The target is a YbhB/YbcL family Raf kinase inhibitor-like protein from Pseudomonadota.

Target sequence: MPNGSKVVAAAVRGDCGGGNQSPALAWTTPPAGTRSLAITLHDPDAPKAGGWWHWLAFDLPAPTRRLPRGAANGGLPPGSRQSANDYAQAGYDGPCPPAGKSHHYVLTIWALDVDRLDVHNLAPADLARQFDGHVLGKARLTALFGR

Starting binder sequence: MKYRAYRIGPKTYAVEIEMDDGSRYEGIWKAGAFNAIMENEPEDDEDFSDFDDLEDLDEELEELDLELQ

Co-folded model of the target and the binder:
Amino acid sequence: MPNGSKVVAAAVRGDCGGGNQSPALAWTTPPAGTRSLAITLHDPDAPKAGGWWHWLAFDLPAPTRRLPRGAANGGLPPGSRQSANDYAQAGYDGPCPPAGKSHHYVLTIWALDVDRLDVHNLAPADLARQFDGHVLGKARLTALFGR
Amino acid sequence: MKYRAYRIGPKTYAVEIEMDDGSRYEGIWKAGAFNAIMENEPEDDEDFSDFDDLEDLDEELEELDLELQ
Repeated sequence: MPNGSKVVAAAVRGDCGGGNQSPALAWTTPPAGTRSLAITLHDPDAPKAGGWWHWLAFDLPAPTRRLPRGAANGGLPPGSRQSANDYAQAGYDGPCPPAGKSHHYVLTIWALDVDRLDVHNLAPADLARQFDGHVLGKARLTALFGR
Repeated sequence: MKYRAYRIGPKTYAVEIEMDDGSRYEGIWKAGAFNAIMENEPEDDEDFSDFDDLEDLDEELEELDLELQ
């Protein structure tokens, strides 16, 4: 078995012929003390310092255990927020790497010790750094996509 | 729901799940830890009936079976 899955066509960015929908997700019980969850999709292989942030969602209620396909477009639980991504749009924009080689797309579910982050109008990498002071645990998934 | 898991290290498993509608999910799980699965594009048609007994993961798999129903 290959060690990583390919990104489903529904989750690929429209420029690459995909549906541009956030992927369906589920997870096990987060660490004790979790007060909220965050989700990020990050391409560390992009030719930009710090990589490319495709999705940053946060302030998800702690009891959340799954998201359906396309949840970034109006399907997140009440109270959830989404930041601008590196395409300068709030929400999800899927993989569409330059032709030639596959990139790793790292999805992280962050368990945080606060109900809400006290943040506003941060660039994607700055927002992701704000998680670090609050992290109780991470669940991480890596998918591949290339063209 | 069908599932299979392969041990790839100490308490560490590659997990694959197929729902009744044919949709597939996968993840890399450490038994007892905070773990996730994500829908994927399946690469083979391997039959899930041949998995090993994975008692380490029983509670986590049972939890997901309820959540994904």

All structures and effects on binding described here are computed, and none has been tested by experiment.

## Trial 1: positions 27 and 40

The binder receives two replacements, G to A at position 27 and N to M at position 40, and the predicted interaction benefits. In a binder loop, M40 keeps the contact that N40 had with the target's S5 and also reaches A143, which plausibly suits a longer, nonpolar side chain. A27, in the third strand, only grazes the target's P2 and L141. Neither replacement can be credited alone, and both go into the running best.

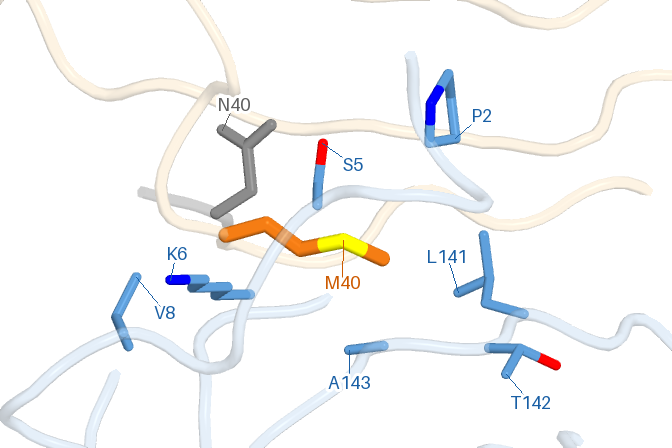
N to M at position 40, with the old side chain in gray, the new one in orange and target residues, including S5, L141 and A143, in blue. Only one of the repeated predictions is pictured each time, with dashes for its possible hydrogen bonds; the text goes by what most predictions agree on, which may be fewer bonds.

## Trial 2: positions 37 and 51

With I to V at position 37 and F to Y at position 51, the model estimates essentially no change in binding. V37, in the binder's fourth strand, preserves both the backbone hydrogen bonding and the packing with the target's A26, so the smaller branched side chain seems sufficient. Loop position 51 has no lasting target contact either way. Neither replacement is kept.

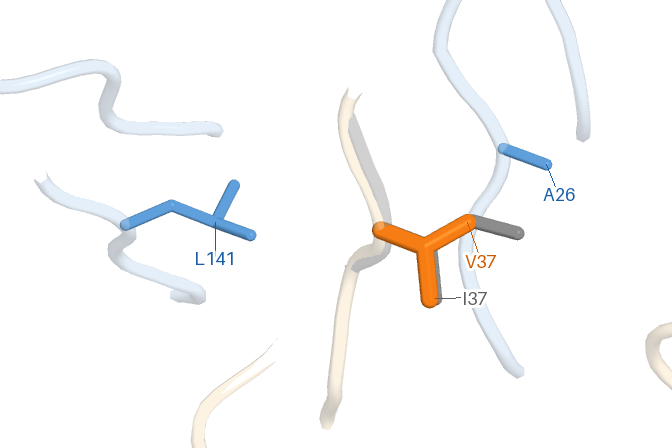
I to V at position 37, with the target's A26 and L141.

## Trial 3: position 27

The variant with A to F at position 27 shows much poorer predicted binding. The ring finds no new partner, brushing the target's L141 and losing alanine's faint contact with P2. This strand position may have room only for small residues, though the contacts alone don't explain so large a drop. A27 stays.

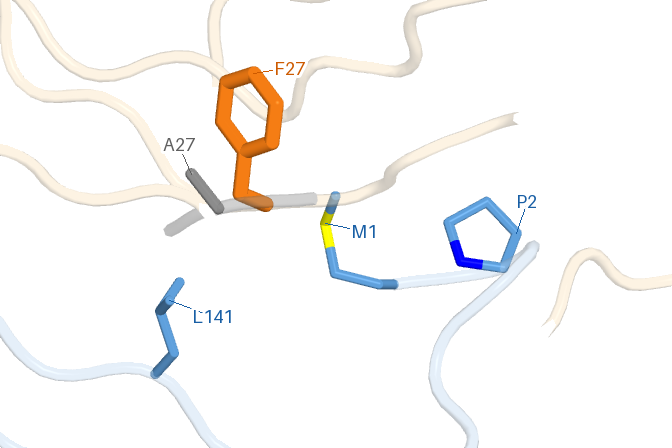
A to F at position 27, with the target's M1, P2 and L141.

## Trial 4: position 26

After E to D at position 26, the modeled interaction is undisturbed. Both acids hydrogen bond to the target's S5 from the binder's third strand, so the shorter one apparently reaches far enough. The running best retains E26.

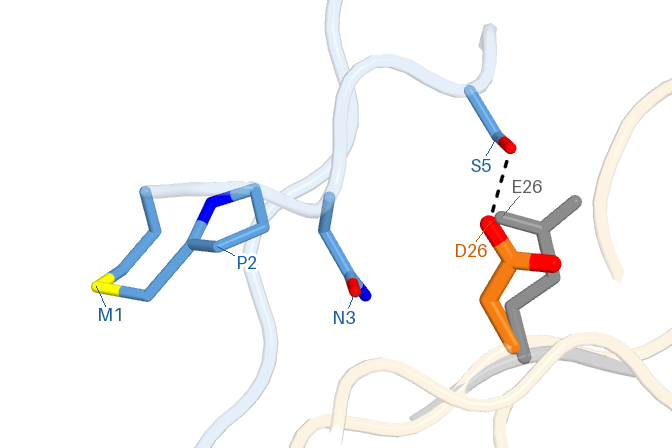
E to D at position 26, with the target's M1, P2, N3 and S5.

## Trial 5: position 38

With M to F at position 38, the predicted interaction benefits greatly. From the binder's fourth strand, methionine lay against the target's P23, L25, L107 and L141. Phenylalanine gives up P23, keeps the leucines and adds I109 and R140. A flat, rigid ring probably fills this largely hydrophobic patch on the target's strands better than a flexible chain does. The binder's I28 also comes to rest on L141, and F38 joins the running best.

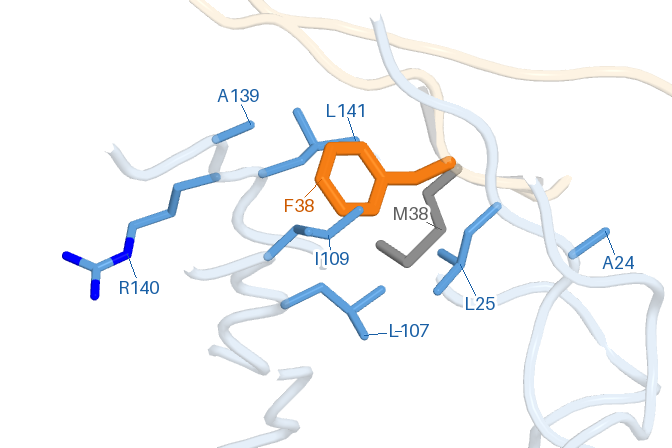
M to F at position 38, with the target's L25, L107, I109, R140 and L141.

## Trial 6: position 26

E to D at position 26 is now tried alongside F38, and the model estimates about the same binding. Like glutamate, aspartate touches the target's M1 and S5 and hydrogen bonds to S5. The two acids again look interchangeable, and E26 remains.

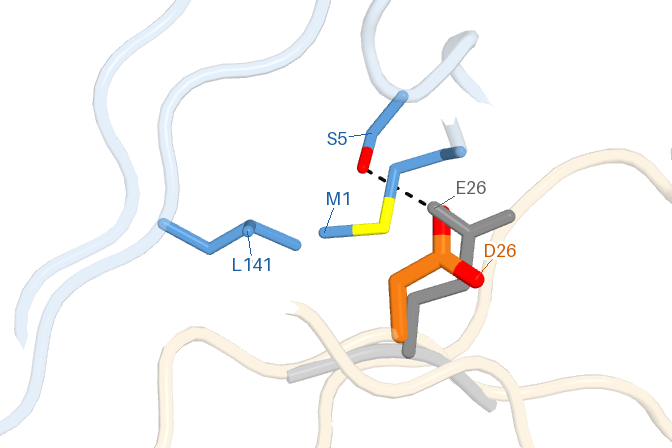
E to D at position 26, with the target's M1, S5 and L141.

## Trial 7: position 39

The variant with E to K at position 39 shows far poorer predicted binding. In the running best, E39 pairs its backbone with the target's A24, lies against V8, P23 and A24, and forms a salt bridge with R69. Lysine would bring a positive charge toward that arginine, a likely penalty. The model cannot place this variant reliably, so its contacts are unknown, and it is dropped.

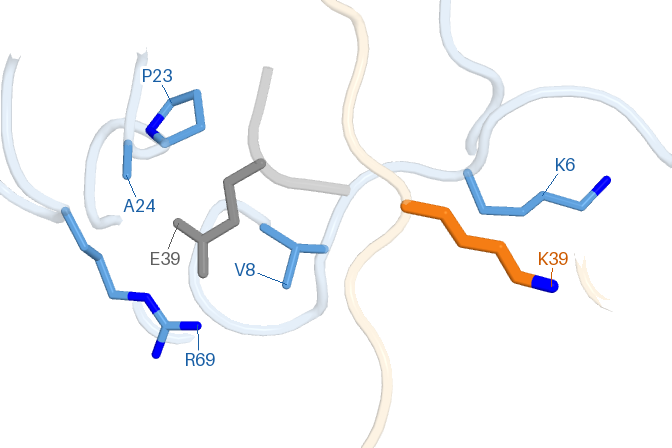
E to K at position 39, overlaid on the earlier design's pose, with the target's V8, P23, A24 and R69.

## Trial 8: position 39

With E to F at position 39, the modeled interaction is severely undermined. Again, no trustworthy binding arrangement emerges. Phenylalanine is uncharged, so repulsion cannot be the whole story at this position. Losing the acid that pairs with the target's R69 would account for both results, and E39 stays.

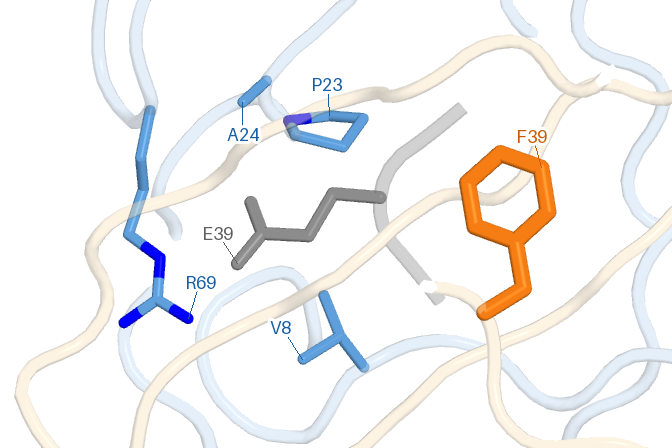
E to F at position 39, overlaid on the earlier design's pose, with the target's V8, P23, A24 and R69.

## Trial 9: positions 26 and 64

With E to K at position 26 and L to A at position 64, the predicted interaction suffers badly. K26 still hydrogen bonds to the target's S5 but leaves M1. In the binder's helix, L64 only skimmed the target's W27 and T28, and alanine skims just T28. Either the charge reversal or weaker packing within the binder could be responsible, and both replacements are discarded.

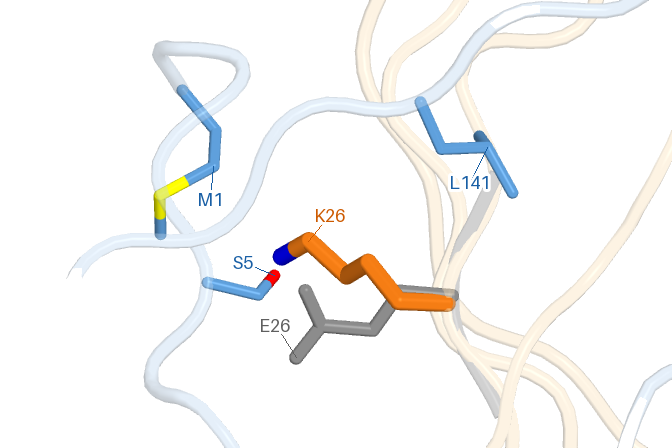
E to K at position 26, with the target's M1, S5 and L141.

## Trial 10: position 40

For M to P at position 40, the model estimates sharply diminished binding. M40 rests against the target's S5, L141 and A143, while the proline variant cannot be positioned with any certainty. Proline lacks methionine's reach and restricts the backbone, which may distort the stretch where the binder's E39 and E41 hydrogen bond to the target. M40 is retained.

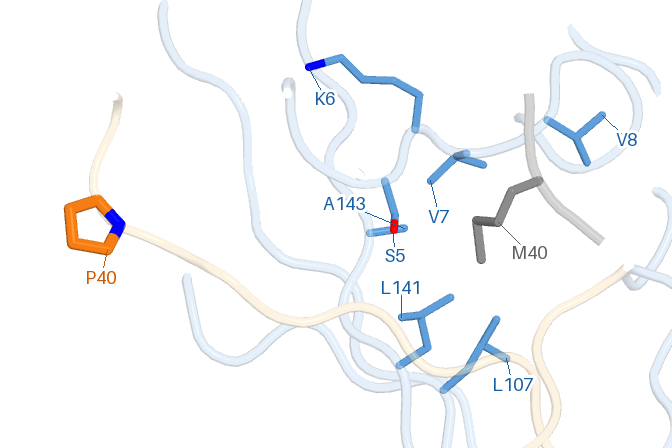
M to P at position 40, overlaid on the earlier design's pose, with the target's S5, L141 and A143.

## Trial 11: positions 37 and 39

The variant with I to L at position 37 and E to A at position 39 shows much poorer predicted binding. The binder shifts on the target. L37 keeps its backbone pairing with the target's A26 and adds contact with W27. A39 still pairs with A24 but loses V8, P23 and the salt bridge to R69. The missing acid fits the earlier results, though leucine may contribute too. Neither is kept.

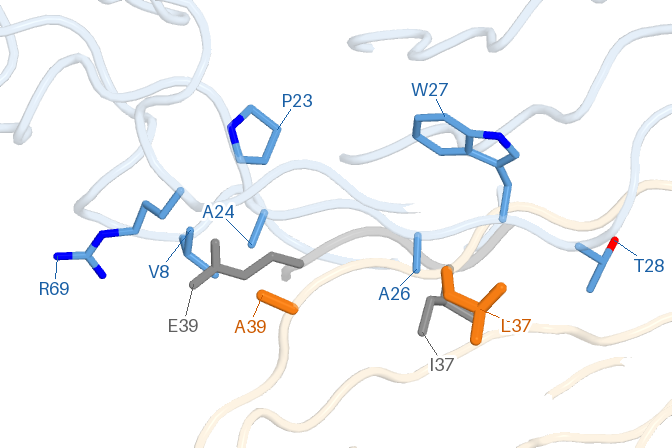
E to A at position 39 and I to L at position 37, with the target's V8, A24, A26, W27 and R69.

## Trial 12: position 38

With F to Y at position 38, the modeled interaction is heavily undermined. Tyrosine adds only a hydroxyl, yet it loses the target's L25, L107, I109 and R140 and lies against L141 and A143. Burying a polar group among those hydrophobic side chains is probably costly enough to displace the ring. F38 stays.

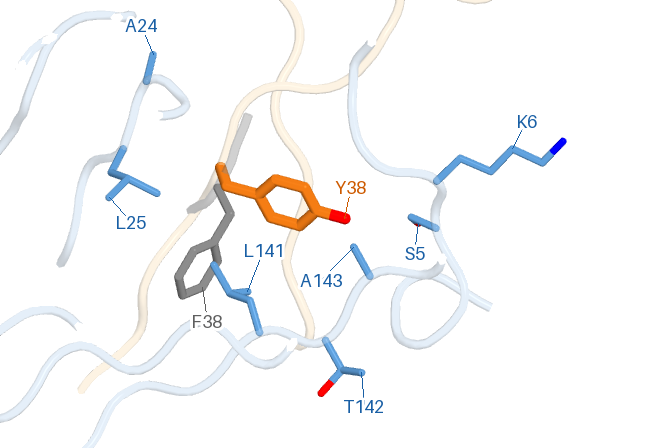
F to Y at position 38, with the target's L25, L141 and A143.

## Trial 13: position 37

With I to M at position 37, the predicted interaction suffers greatly. Methionine makes the same backbone hydrogen bonding and packing with the target's A26, so the local contacts offer no explanation. Isoleucine and valine branch next to the backbone and favor strands, which may be what methionine, like leucine earlier, fails to supply. I37 remains.

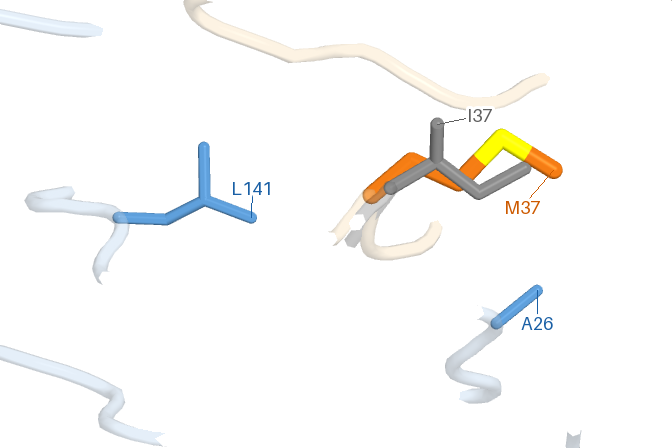
I to M at position 37, with the target's A26 and L141.

## Trial 14: positions 26 and 35

For E to F at position 26 with N to L at position 35, the model estimates greatly diminished binding. F26 touches the target's G4, S5 and L141 but gives up M1 and the hydrogen bond to S5. L35, in the fourth strand, keeps its backbone hydrogen bonds to the target's T28 and adds packing there. Meanwhile, the binder's F38 slips off L25. The blame cannot be divided, and both replacements are dropped.

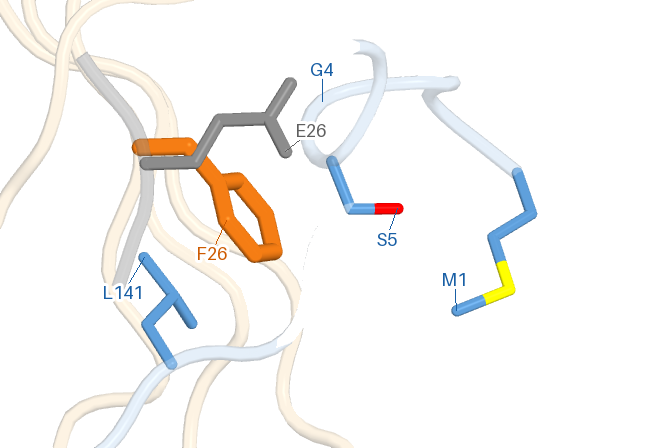
E to F at position 26, with the target's M1, G4, S5 and L141.

## Trial 15: positions 33 and 41

The variant with A to G at position 33 and E to D at position 41 shows poorer predicted binding. Both are binder loop positions, and residue 33 hardly meets the target's T28 in either form. D41 keeps the backbone pairing with the target's K6 and the contact with V8, but loses the packing against K6 and the hydrogen bond to A9's backbone. Aspartate may be too short, although glycine could also loosen its loop. The running best is unchanged.

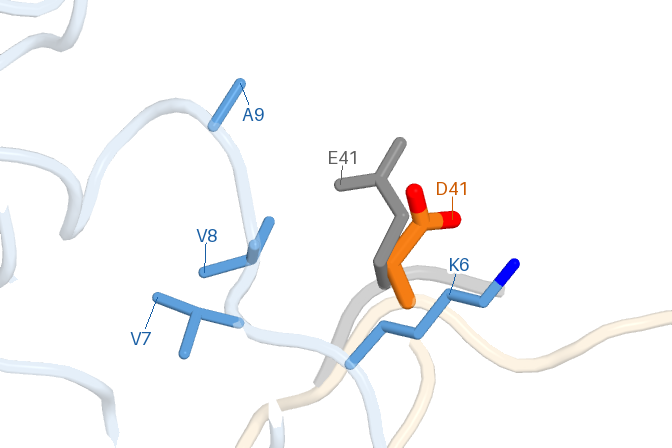
E to D at position 41, with the target's K6, V7, V8 and A9.

## Trial 16: positions 6 and 35

With Y to H at position 6 and N to T at position 35, the modeled interaction is strongly undermined. From the binder's first strand, Y6 hydrogen bonds to the backbone of the target's M1 and touches P2, whereas histidine holds no stable contact. T35 preserves the backbone bonds to T28. The visible loss is at the target's N terminus, but threonine cannot be ruled out as a cause. Neither replacement is kept.

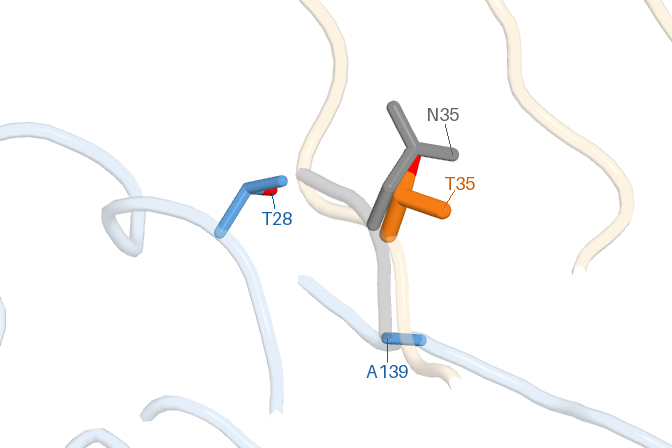
N to T at position 35, with the target's T28 and A139.

## Trial 17: positions 39 and 43

With E to Y at position 39 and E to H at position 43, the predicted interaction suffers severely. Y39 retains only the backbone pairing with the target's A24, losing the surrounding packing and the salt bridge to R69. In the following loop, H43 loses glutamate's contact with the target's M1. The result again suggests a need for E39, though it does not isolate that position. Both glutamates stay.

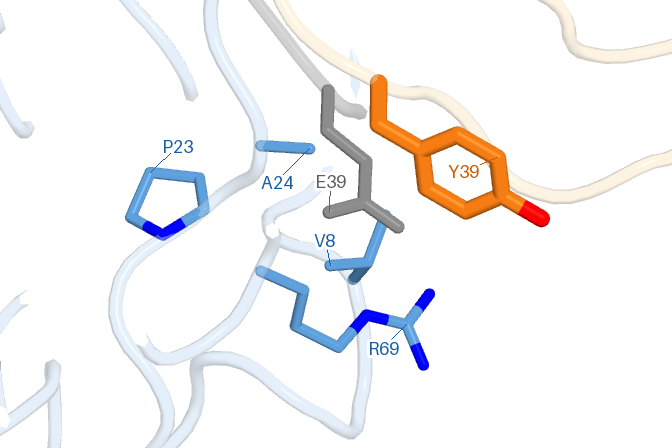
E to Y at position 39, with the target's V8, P23, A24 and R69.

## Trial 18: position 41

For E to V at position 41, the model estimates much weaker binding. Valine touches only the target's V8, and the hydrogen bonds to K6 and A9 disappear. Farther away, the binder's F38 loses I109. Together with the aspartate variant, this suggests that the position needs both length and a polar tip. E41 is retained.

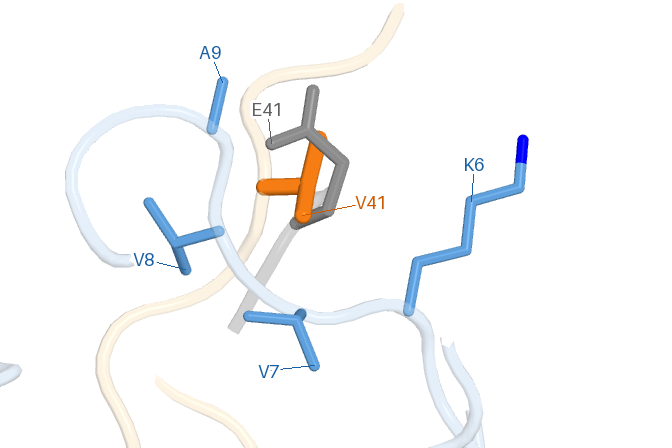
E to V at position 41, with the target's K6, V7, V8 and A9.

## Trial 19: positions 35 and 38

The variant with N to L at position 35 and F to W at position 38 shows far poorer predicted binding. L35 maintains the backbone bonds to the target's T28. W38 keeps the target's L25, L107 and L141 and spreads to P23, L41 and A143, but leaves I109 and R140. The larger ring may fit less well despite its wider reach. However, L35 also appeared in an earlier weakened variant and could be responsible. Neither is adopted.

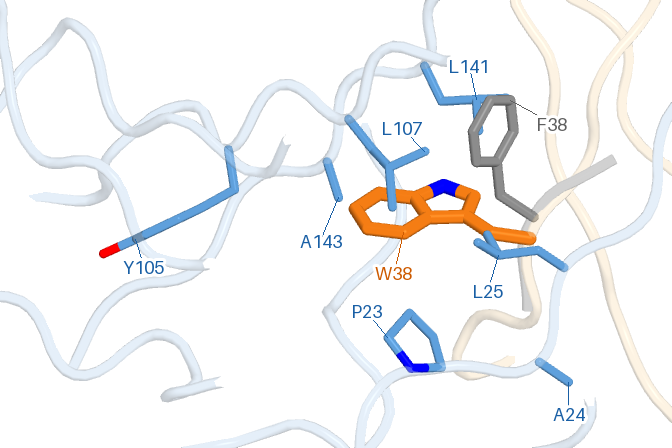
F to W at position 38, with the target's P23, L25, L107, L141 and A143.

## What this target wants

The overall best design comes from trial 5 and carries G to A at position 27, M to F at position 38 and N to M at position 40. Its interface is modeled with confidence, and its predicted binding is far better than the starting design's.

Final binder sequence: MKYRAYRIGPKTYAVEIEMDDGSRYEAIWKAGAFNAIFEMEPEDDEDFSDFDDLEDLDEELEELDLELQ

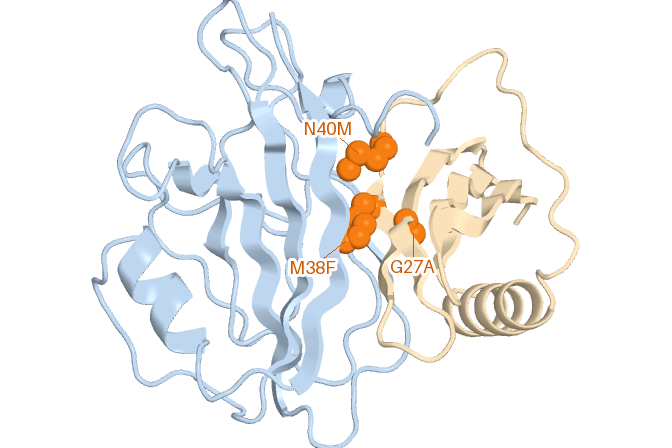
The final complex, with the target in pale blue, the binder in pale orange and side chains that differ from the start as orange spheres.

The predictions favor a binder strand that pairs along the target's backbone, with binder positions 35, 37 and 39 meeting T28, A26 and A24, and loop position 41 continuing to K6. Phenylalanine at binder position 38 is the clearest gain, covering the hydrophobic patch around the target's L25, L107, I109 and L141. The binder's F34 covers a neighboring surface around W27, P30 and A111, though it was never varied.

On the polar side, the models favor glutamate at binder position 39 to pair with the target's R69, and glutamate at 41 to reach A9's backbone. Either acid serves at 26, beside the target's S5. Elsewhere in the binder, they favor isoleucine or valine at 37 and a small residue at 27. Methionine at 40, tyrosine at 6 and asparagine at 35 look worth keeping, though that evidence comes mostly from paired replacements.

The predictions argue against tyrosine at 38, phenylalanine at 27, methionine at 37, proline at 40, valine at 41 and removing the acid at 39. Tryptophan at 38 is also suspect, since touching more of this target does not by itself improve predicted binding.